User: The target is the coiled-coil protein SlyX from Actinomycetes: MRRTLTGWPYHPRCERIAGIAPTNFAELEARVRGLESRVQRTEEDAAAIITTVSETREDVRWLKRAVQVLLEDRGRAVPPEDDE

The starting design is a 94-residue minibinder: SSKRIKKLLIKLFLKDIKENLEELIEIAKDVAEESGDEEFEEIVEDLEDAKDELDEIEEELDEDEDDDDDDIKILIKTPKYLIKYVKRKVKIIR

Structure prediction before any mutation:
Amino acid sequence: MRRTLTGWPYHPRCERIAGIAPTNFAELEARVRGLESRVQRTEEDAAAIITTVSETREDVRWLKRAVQVLLEDRGRAVPPEDDE
Amino acid sequence: SSKRIKKLLIKLFLKDIKENLEELIEIAKDVAEESGDEEFEEIVEDLEDAKDELDEIEEELDEDEDDDDDDIKILIKTPKYLIKYVKRKVKIIR
Repeated sequence: MRRTLTGWPYHPRCERIAGIAPTNFAELEARVRGLESRVQRTEEDAAAIITTVSETREDVRWLKRAVQVLLEDRGRAVPPEDDE
Repeated sequence: SSKRIKKLLIKLFLKDIKENLEELIEIAKDVAEESGDEEFEEIVEDLEDAKDELDEIEEELDEDEDDDDDDIKILIKTPKYLIKYVKRKVKIIR
């Protein structure tokens, strides 16, 4: 193993960036910021999907109860949505 | 890690919705038969359409676990709105 303590010895990554101009560093920084923004949007989208499916789940459960009452009563009033 | 857990939760919710929707469809068919009410026949069709859309969303989630969730966010709105539309119909029937 050619490493000492840091993992730097002749690891080409550090010495090969010598050809990168200052605009390349700014471009890399912008790409990192873009990736961070994508990660945040992905998390926000997942949360929105979970909210939507949770609401739909409750609506289907309400419908099961309401339609079952209609079957039994043949036209009686639908149960309230806050029925526990 | 977090994204993967959220996808699993979404799959579990969709499975639960679909199972309850299958039961609801059976009850709605019974109401349609007992009453002869054409509006309950339409309700059954709308519920079956919502179930079909949920099947398509489950297939999308299974095919590519690493993809962006943008498509799922849009796709989930169709069954949401179908179910809310049916909910409004049921409230009016009363």

Where do they meet?

Reply: Along a helical stretch of the target from V39 to R74, where nonpolar residues such as I49, V53, L63 and V67 lie among charged ones such as R57, D59 and K64. The binder's first and third helices run along it, and its second contributes F40. All structures and outcomes here come from computer predictions, with no experiment to confirm them.

User: What happens if the binder gets I10K and V90I?

Reply: I10, in helix 1, packs against target I49 and I50, and V90, in helix 3, against W62 and L63. The mutant's predicted affinity is far lower, and no reliable complex emerges. A charge on a nonpolar patch is the likelier culprit, though the pairing leaves that unproven.

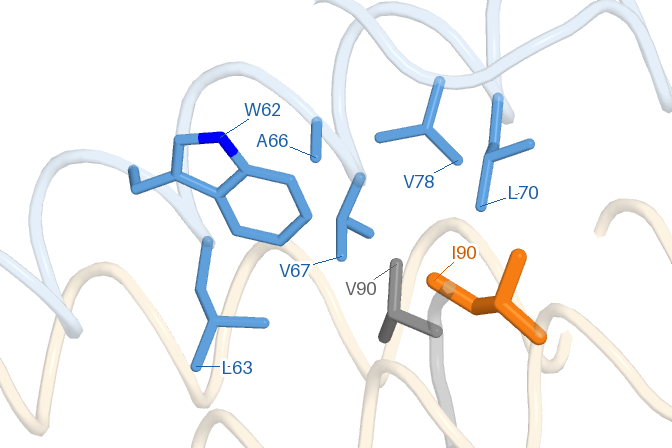
V90I near target W62 and L63, with the old side chain gray, the new one orange and target residues blue. These views use one predicted model apiece and draw its polar contacts as dashes; the text follows the consensus of the predictions, so the two can differ.

User: How about I17F with K73W?

Reply: I17 lies against target V53, T56 and R57, while K73, in helix 3, touches I49 and forms a salt bridge with D45. The pair is predicted to weaken binding sharply, leaving the binder's placement uncertain. The rings may crowd the interface, and tryptophan cannot keep the salt bridge.

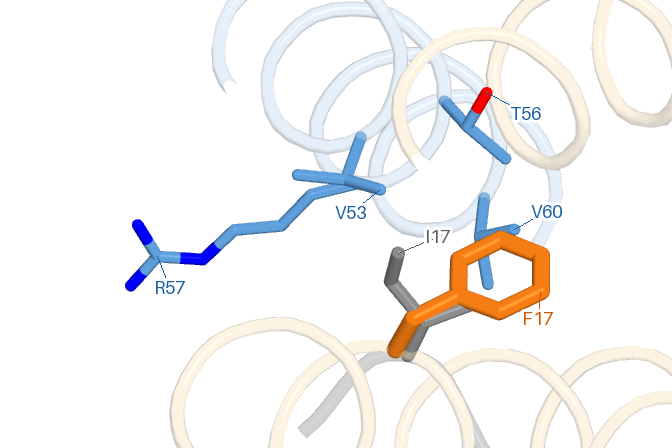
I17F beside target V53, T56 and R57.

User: And K6Y plus K87S?

Reply: K6 rests on target A46 and I50. K87, in helix 3, lies across W62 and L63 and pairs with D59. This mutant badly underperforms in silico, with no trustworthy binding mode. Serine lacks lysine's reach and charge, which could explain it, but the tyrosine may also fit poorly.

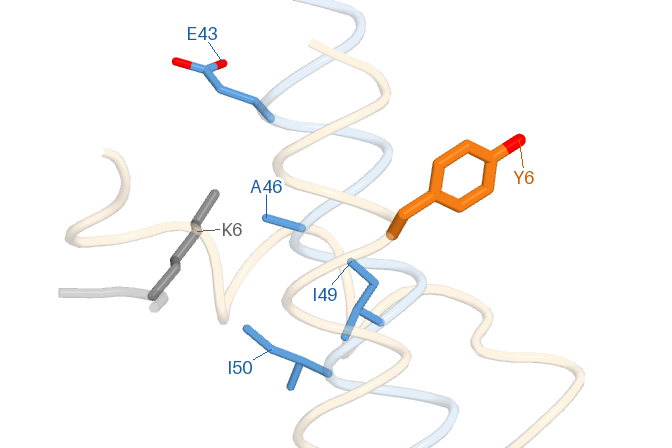
K6Y near target E43, A46 and I50.

User: What do I27L and I83Y do?

Reply: I27, in helix 1, meets target V67 and L71, and I83, in helix 3, sits on T56, D59 and V60. The mutant is predicted to bind much more weakly, and its docking is unresolved. Tyrosine may be too large for that spot, although leucine's different branching could matter too.

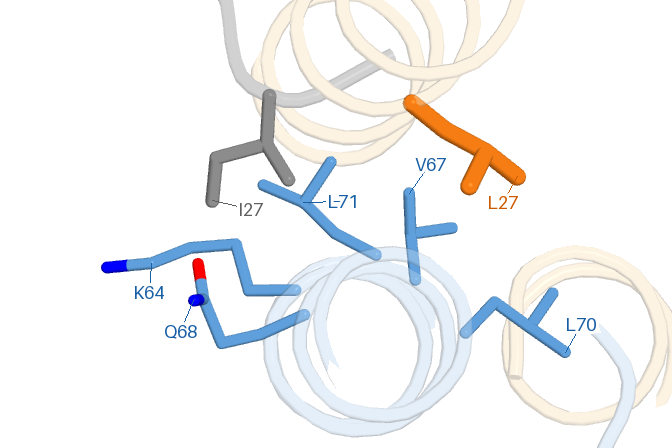
I27L beside target V67 and L71.

User: What about phenylalanines, L14F and K87F?

Reply: L14 only grazes target V53, whereas K87 has its D59 salt bridge and its contacts with W62 and L63. Predicted affinity is much lower, without a dependable structure. Losing the charge at 87 is one plausible cause, and extra bulk at 14 is another.

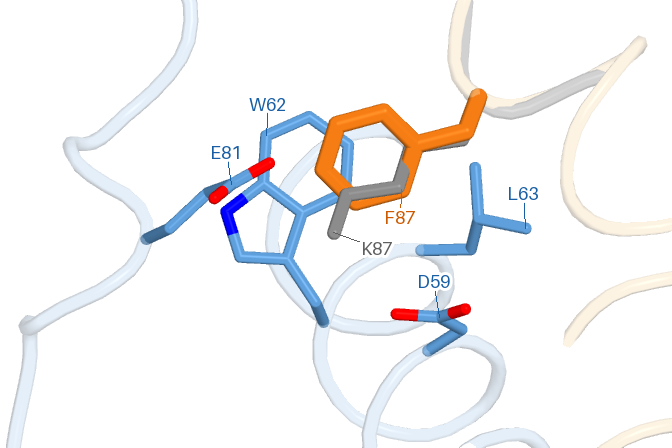
K87F near target D59, W62 and L63.

User: How does V31A with R94L fare?

Reply: V31, in helix 1, touches target L71, and the binder's C-terminal R94 touches L70. The pair is predicted to be harmful. A31 still reaches L71, L94 adds W62, and binder I76 and I93 gain packing. However, binder I10, D30 and F40 lose target I50, L71 and V67 respectively, and binder D69 approaches the like-charged target D45. Those costs may outweigh the gains.

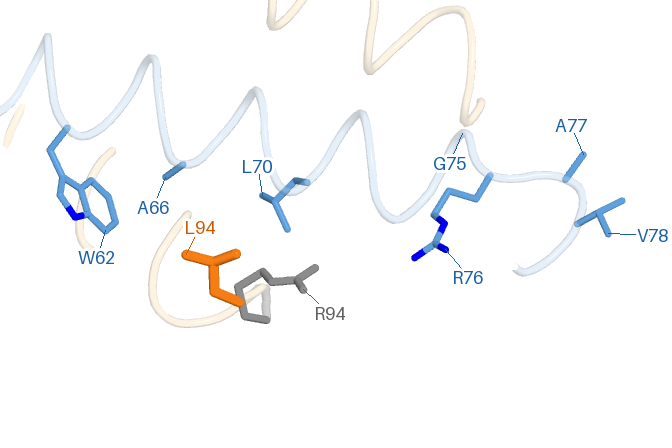
R94L near target W62 and L70.

User: And F40Y together with K87R?

Reply: F40 packs against target V67 and L70, and K87 pairs with D59 beside W62. The mutant underperforms severely in silico and cannot be placed with confidence. Arginine keeps the charge, so either its shape suits the site poorly or tyrosine's hydroxyl is unwelcome among nonpolar neighbors.

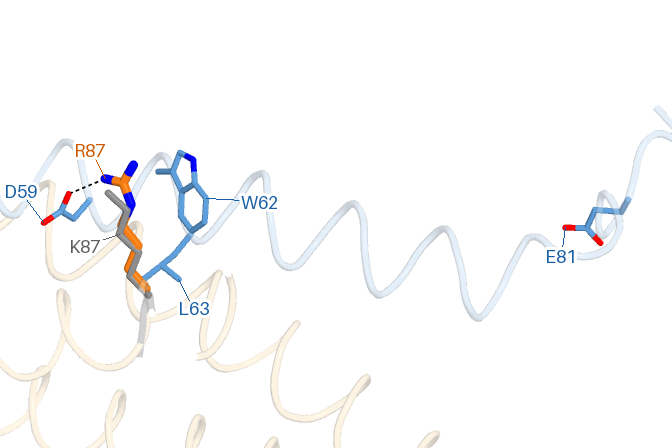
K87R beside target D59, W62 and L63.

User: What comes of L21Q and E23D in helix 1?

Reply: L21 brushes target V60, and E23 forms a salt bridge with K64. These mutations are predicted to weaken binding greatly, and no credible complex results. The shorter aspartate may miss K64, or glutamine may disturb the binder's own packing.

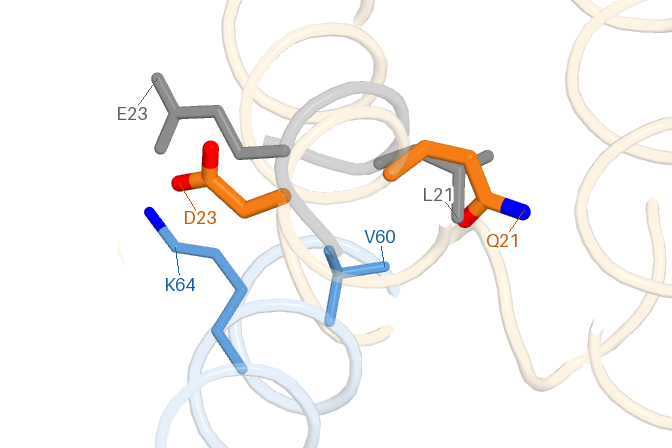
E23D and L21Q near target V60 and K64.

User: What about L9W and L24Q?

Reply: Both are in helix 1, L9 against target I50 and L24 against L63, K64 and V67. Predicted affinity is far lower, with the arrangement of the chains uncertain. A polar amide probably suits the nonpolar surface under position 24 badly, though the large tryptophan may contribute.

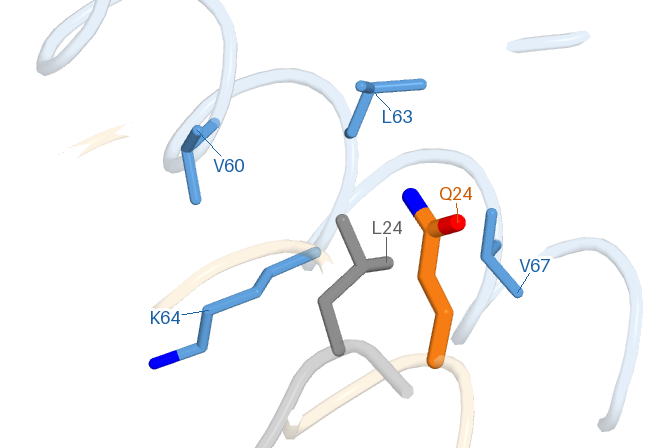
L24Q beside target L63, K64 and V67.

User: And K3R with L24E?

Reply: K3, at the start of helix 1, touches target T42, and L24 covers the patch around L63 and V67. This mutant is predicted to bind far more weakly and has no convincing pose. Even with target K64 nearby, burying glutamate is probably costly, consistent with the L24Q mutant.

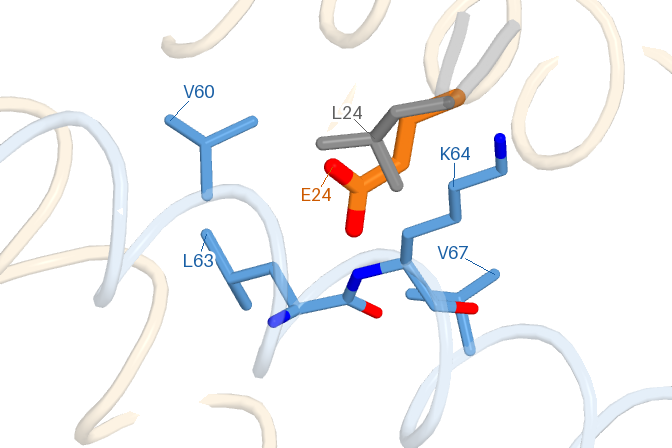
L24E near target L63, K64 and V67.

User: What do F13L and I17T do?

Reply: In the middle of helix 1, F13 packs against target V53 and R57, and I17 against V53, T56 and R57. The pair is predicted to strengthen binding, so this mutant becomes the current lead. L13 keeps only V53, T17 keeps only R57, and binder D16 loses its salt bridge to R61. These losses don't explain the gain. Smaller side chains may let the helix settle more comfortably, but neither mutation can be credited alone.

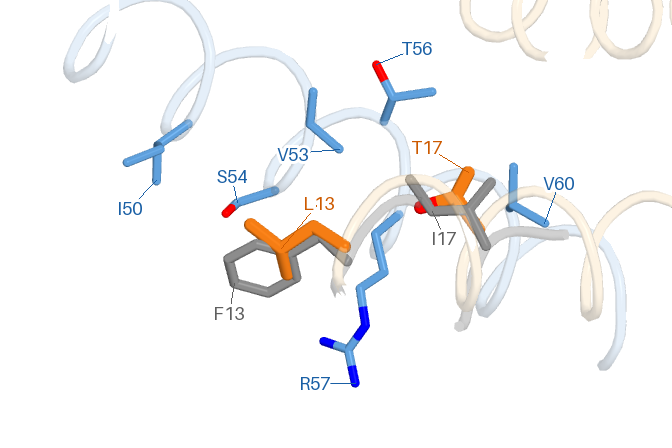
I17T and F13L near target V53, T56 and R57.

User: On that background, what about I72L and K80R?

Reply: In helix 3, I72 touches target I49, while K80 lies on T52 and pairs with E55. Predicted affinity is about the same, so neither is kept. L72 retains I49, R80 adds target T56 and a D59 salt bridge, and binder T17 reaches T56. Binder K84 loses its own bridge to D59, so the changes may cancel.

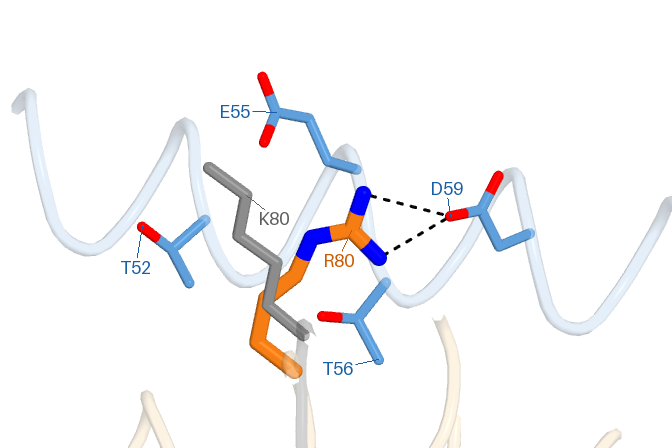
R80 from K80R among target T52, E55, T56 and D59.

User: How about K3I and D69F?

Reply: K3 touches target T42, and D69, in the loop before helix 3, skims T42, D45 and I49. The mutant outperforms the current lead in silico and replaces it. I3 packs against T42 and E43, and F69 against T42, A46 and I49, although binder K80 loses its E55 salt bridge. The pair probably extends nonpolar coverage at this end, while also removing an acid near target D45.

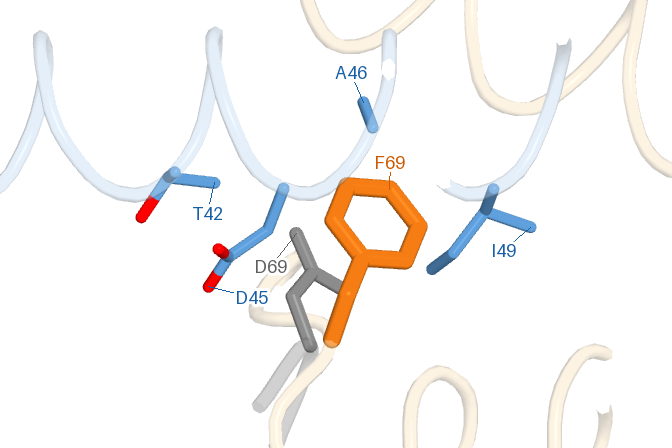
D69F near target T42, D45, A46 and I49.

User: What happens with L14I and D70K?

Reply: L14 now packs against target V53, and D70, in helix 3, sits near the like-charged D45. The pair is predicted to be harmless, but brings no gain and is dropped. I14 keeps V53, and K70 makes little contact with D45, which may be why reversing the charge achieves so little.

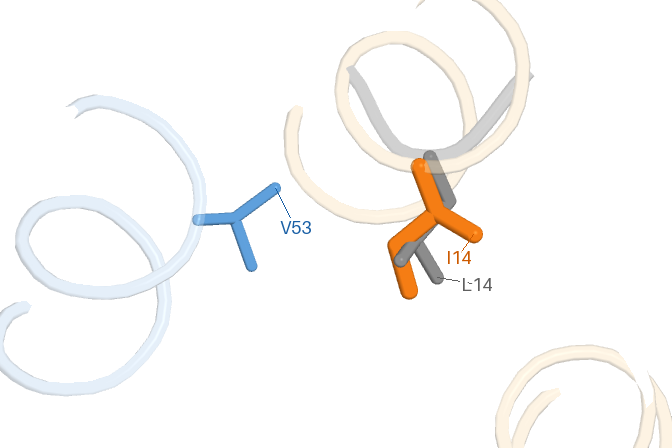
L14I beside target V53.

User: And D70A with I72L?

Reply: D70 is close to target D45, and I72 rests on I49. Predicted affinity hardly moves, and the current lead stays. A70 only grazes D45, and L72 holds I49. The repulsion at 70 again appears minor.

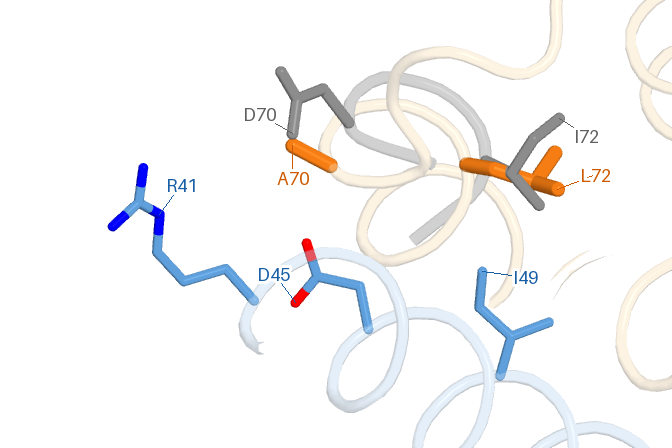
D70A and I72L near target D45 and I49.

User: What about L9I and K84R?

Reply: L9 contacts target I50, and K84, in helix 3, forms a salt bridge with D59. The mutant performs about as well as the current lead in silico and is not adopted. I9 keeps I50, while R84 is left at the fringe of D59, suggesting that this bridge is dispensable.

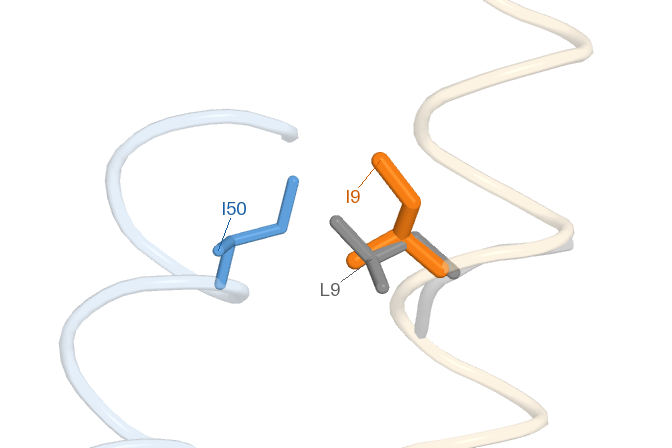
L9I beside target I50.

User: How do I83N and K87F fare?

Reply: I83 covers target T56, D59 and V60, and K87 lies on W62 and pairs with D59. Together they are predicted to be very harmful, with no reliable complex. Giving up both nonpolar packing and a charge pair around D59 may be too much.

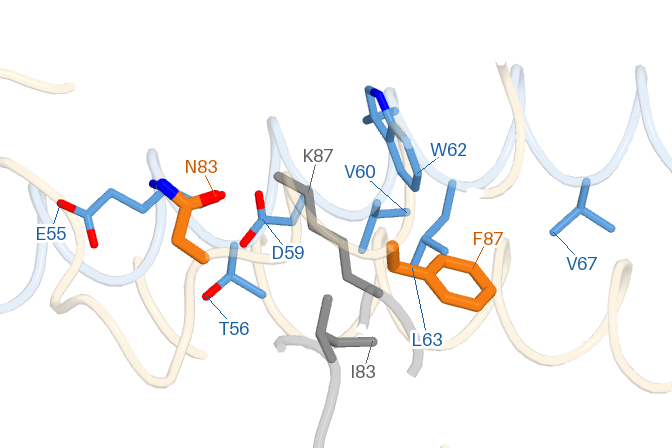
K87F and I83N near target T56, D59, V60 and W62.

User: And T17P with D37F?

Reply: T17 touches target R57, and D37, in the loop after helix 1, just brushes R74. Much weaker binding is predicted, and the pose is uncertain. Proline lacks the backbone NH that a helix needs and probably distorts helix 1, though D37F may share the blame.

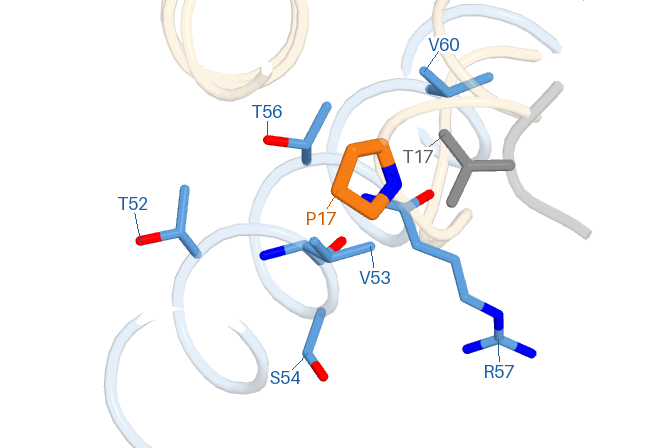
T17P near target V53, T56 and R57.

User: What do D30R and K80N do?

Reply: D30, in helix 1, rests against target L71, and K80 against T52. Predicted affinity is essentially unchanged, so neither is carried forward. R30 keeps L71, and N80 keeps T52 while adding a hydrogen bond to T56. Charge seems to matter little at either position.

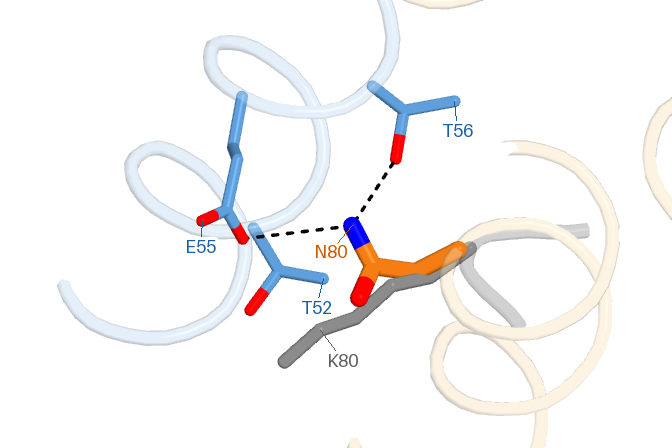
K80N near target T52, E55 and T56.

User: Which design is best overall?

Reply: The one carrying K3I, F13L, I17T and D69F, which has a confidently modelled interface and is predicted to bind far more tightly than the start: SSIRIKKLLIKLLLKDTKENLEELIEIAKDVAEESGDEEFEEIVEDLEDAKDELDEIEEELDEDEDDDFDDIKILIKTPKYLIKYVKRKVKIIR

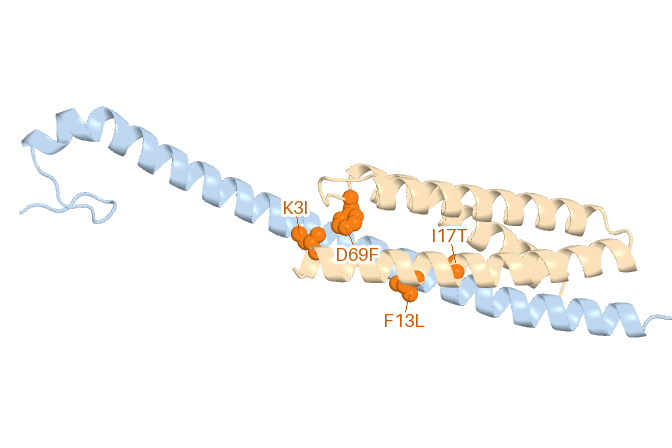
The whole final complex, with the target pale blue, the binder pale orange and side chains that differ from the start as orange spheres.

User: So what does this target want from a binder?

Reply: The predictions favor a long strip of nonpolar side chains, though mutations came in pairs, so each position's preference is an inference. At one end, binder I3, I10 and F69 cover the target from T42 to I50. In the middle, the smaller L13 and T17 suit target V53 and R57, with binder I83 on T56 and V60. At the other end, binder L24, I27, F40 and V90 cover target L63, V67 and their neighbors.

The favored design also keeps salt bridges from binder E23, K73 and K87 to target K64, D45 and D59. Every mutant that replaces K87, even with arginine, has far lower predicted affinity. Binder positions 30, 70, 80 and 84 look more forgiving, and leucine and isoleucine seem interchangeable at 9, 14 and 72.

The predictions argue against polar or charged side chains at 10, 24 and 83, aromatic rings at 17 and 83, and proline within helix 1. They favor a comfortable fit along the target helix over simply adding bulk or contacts.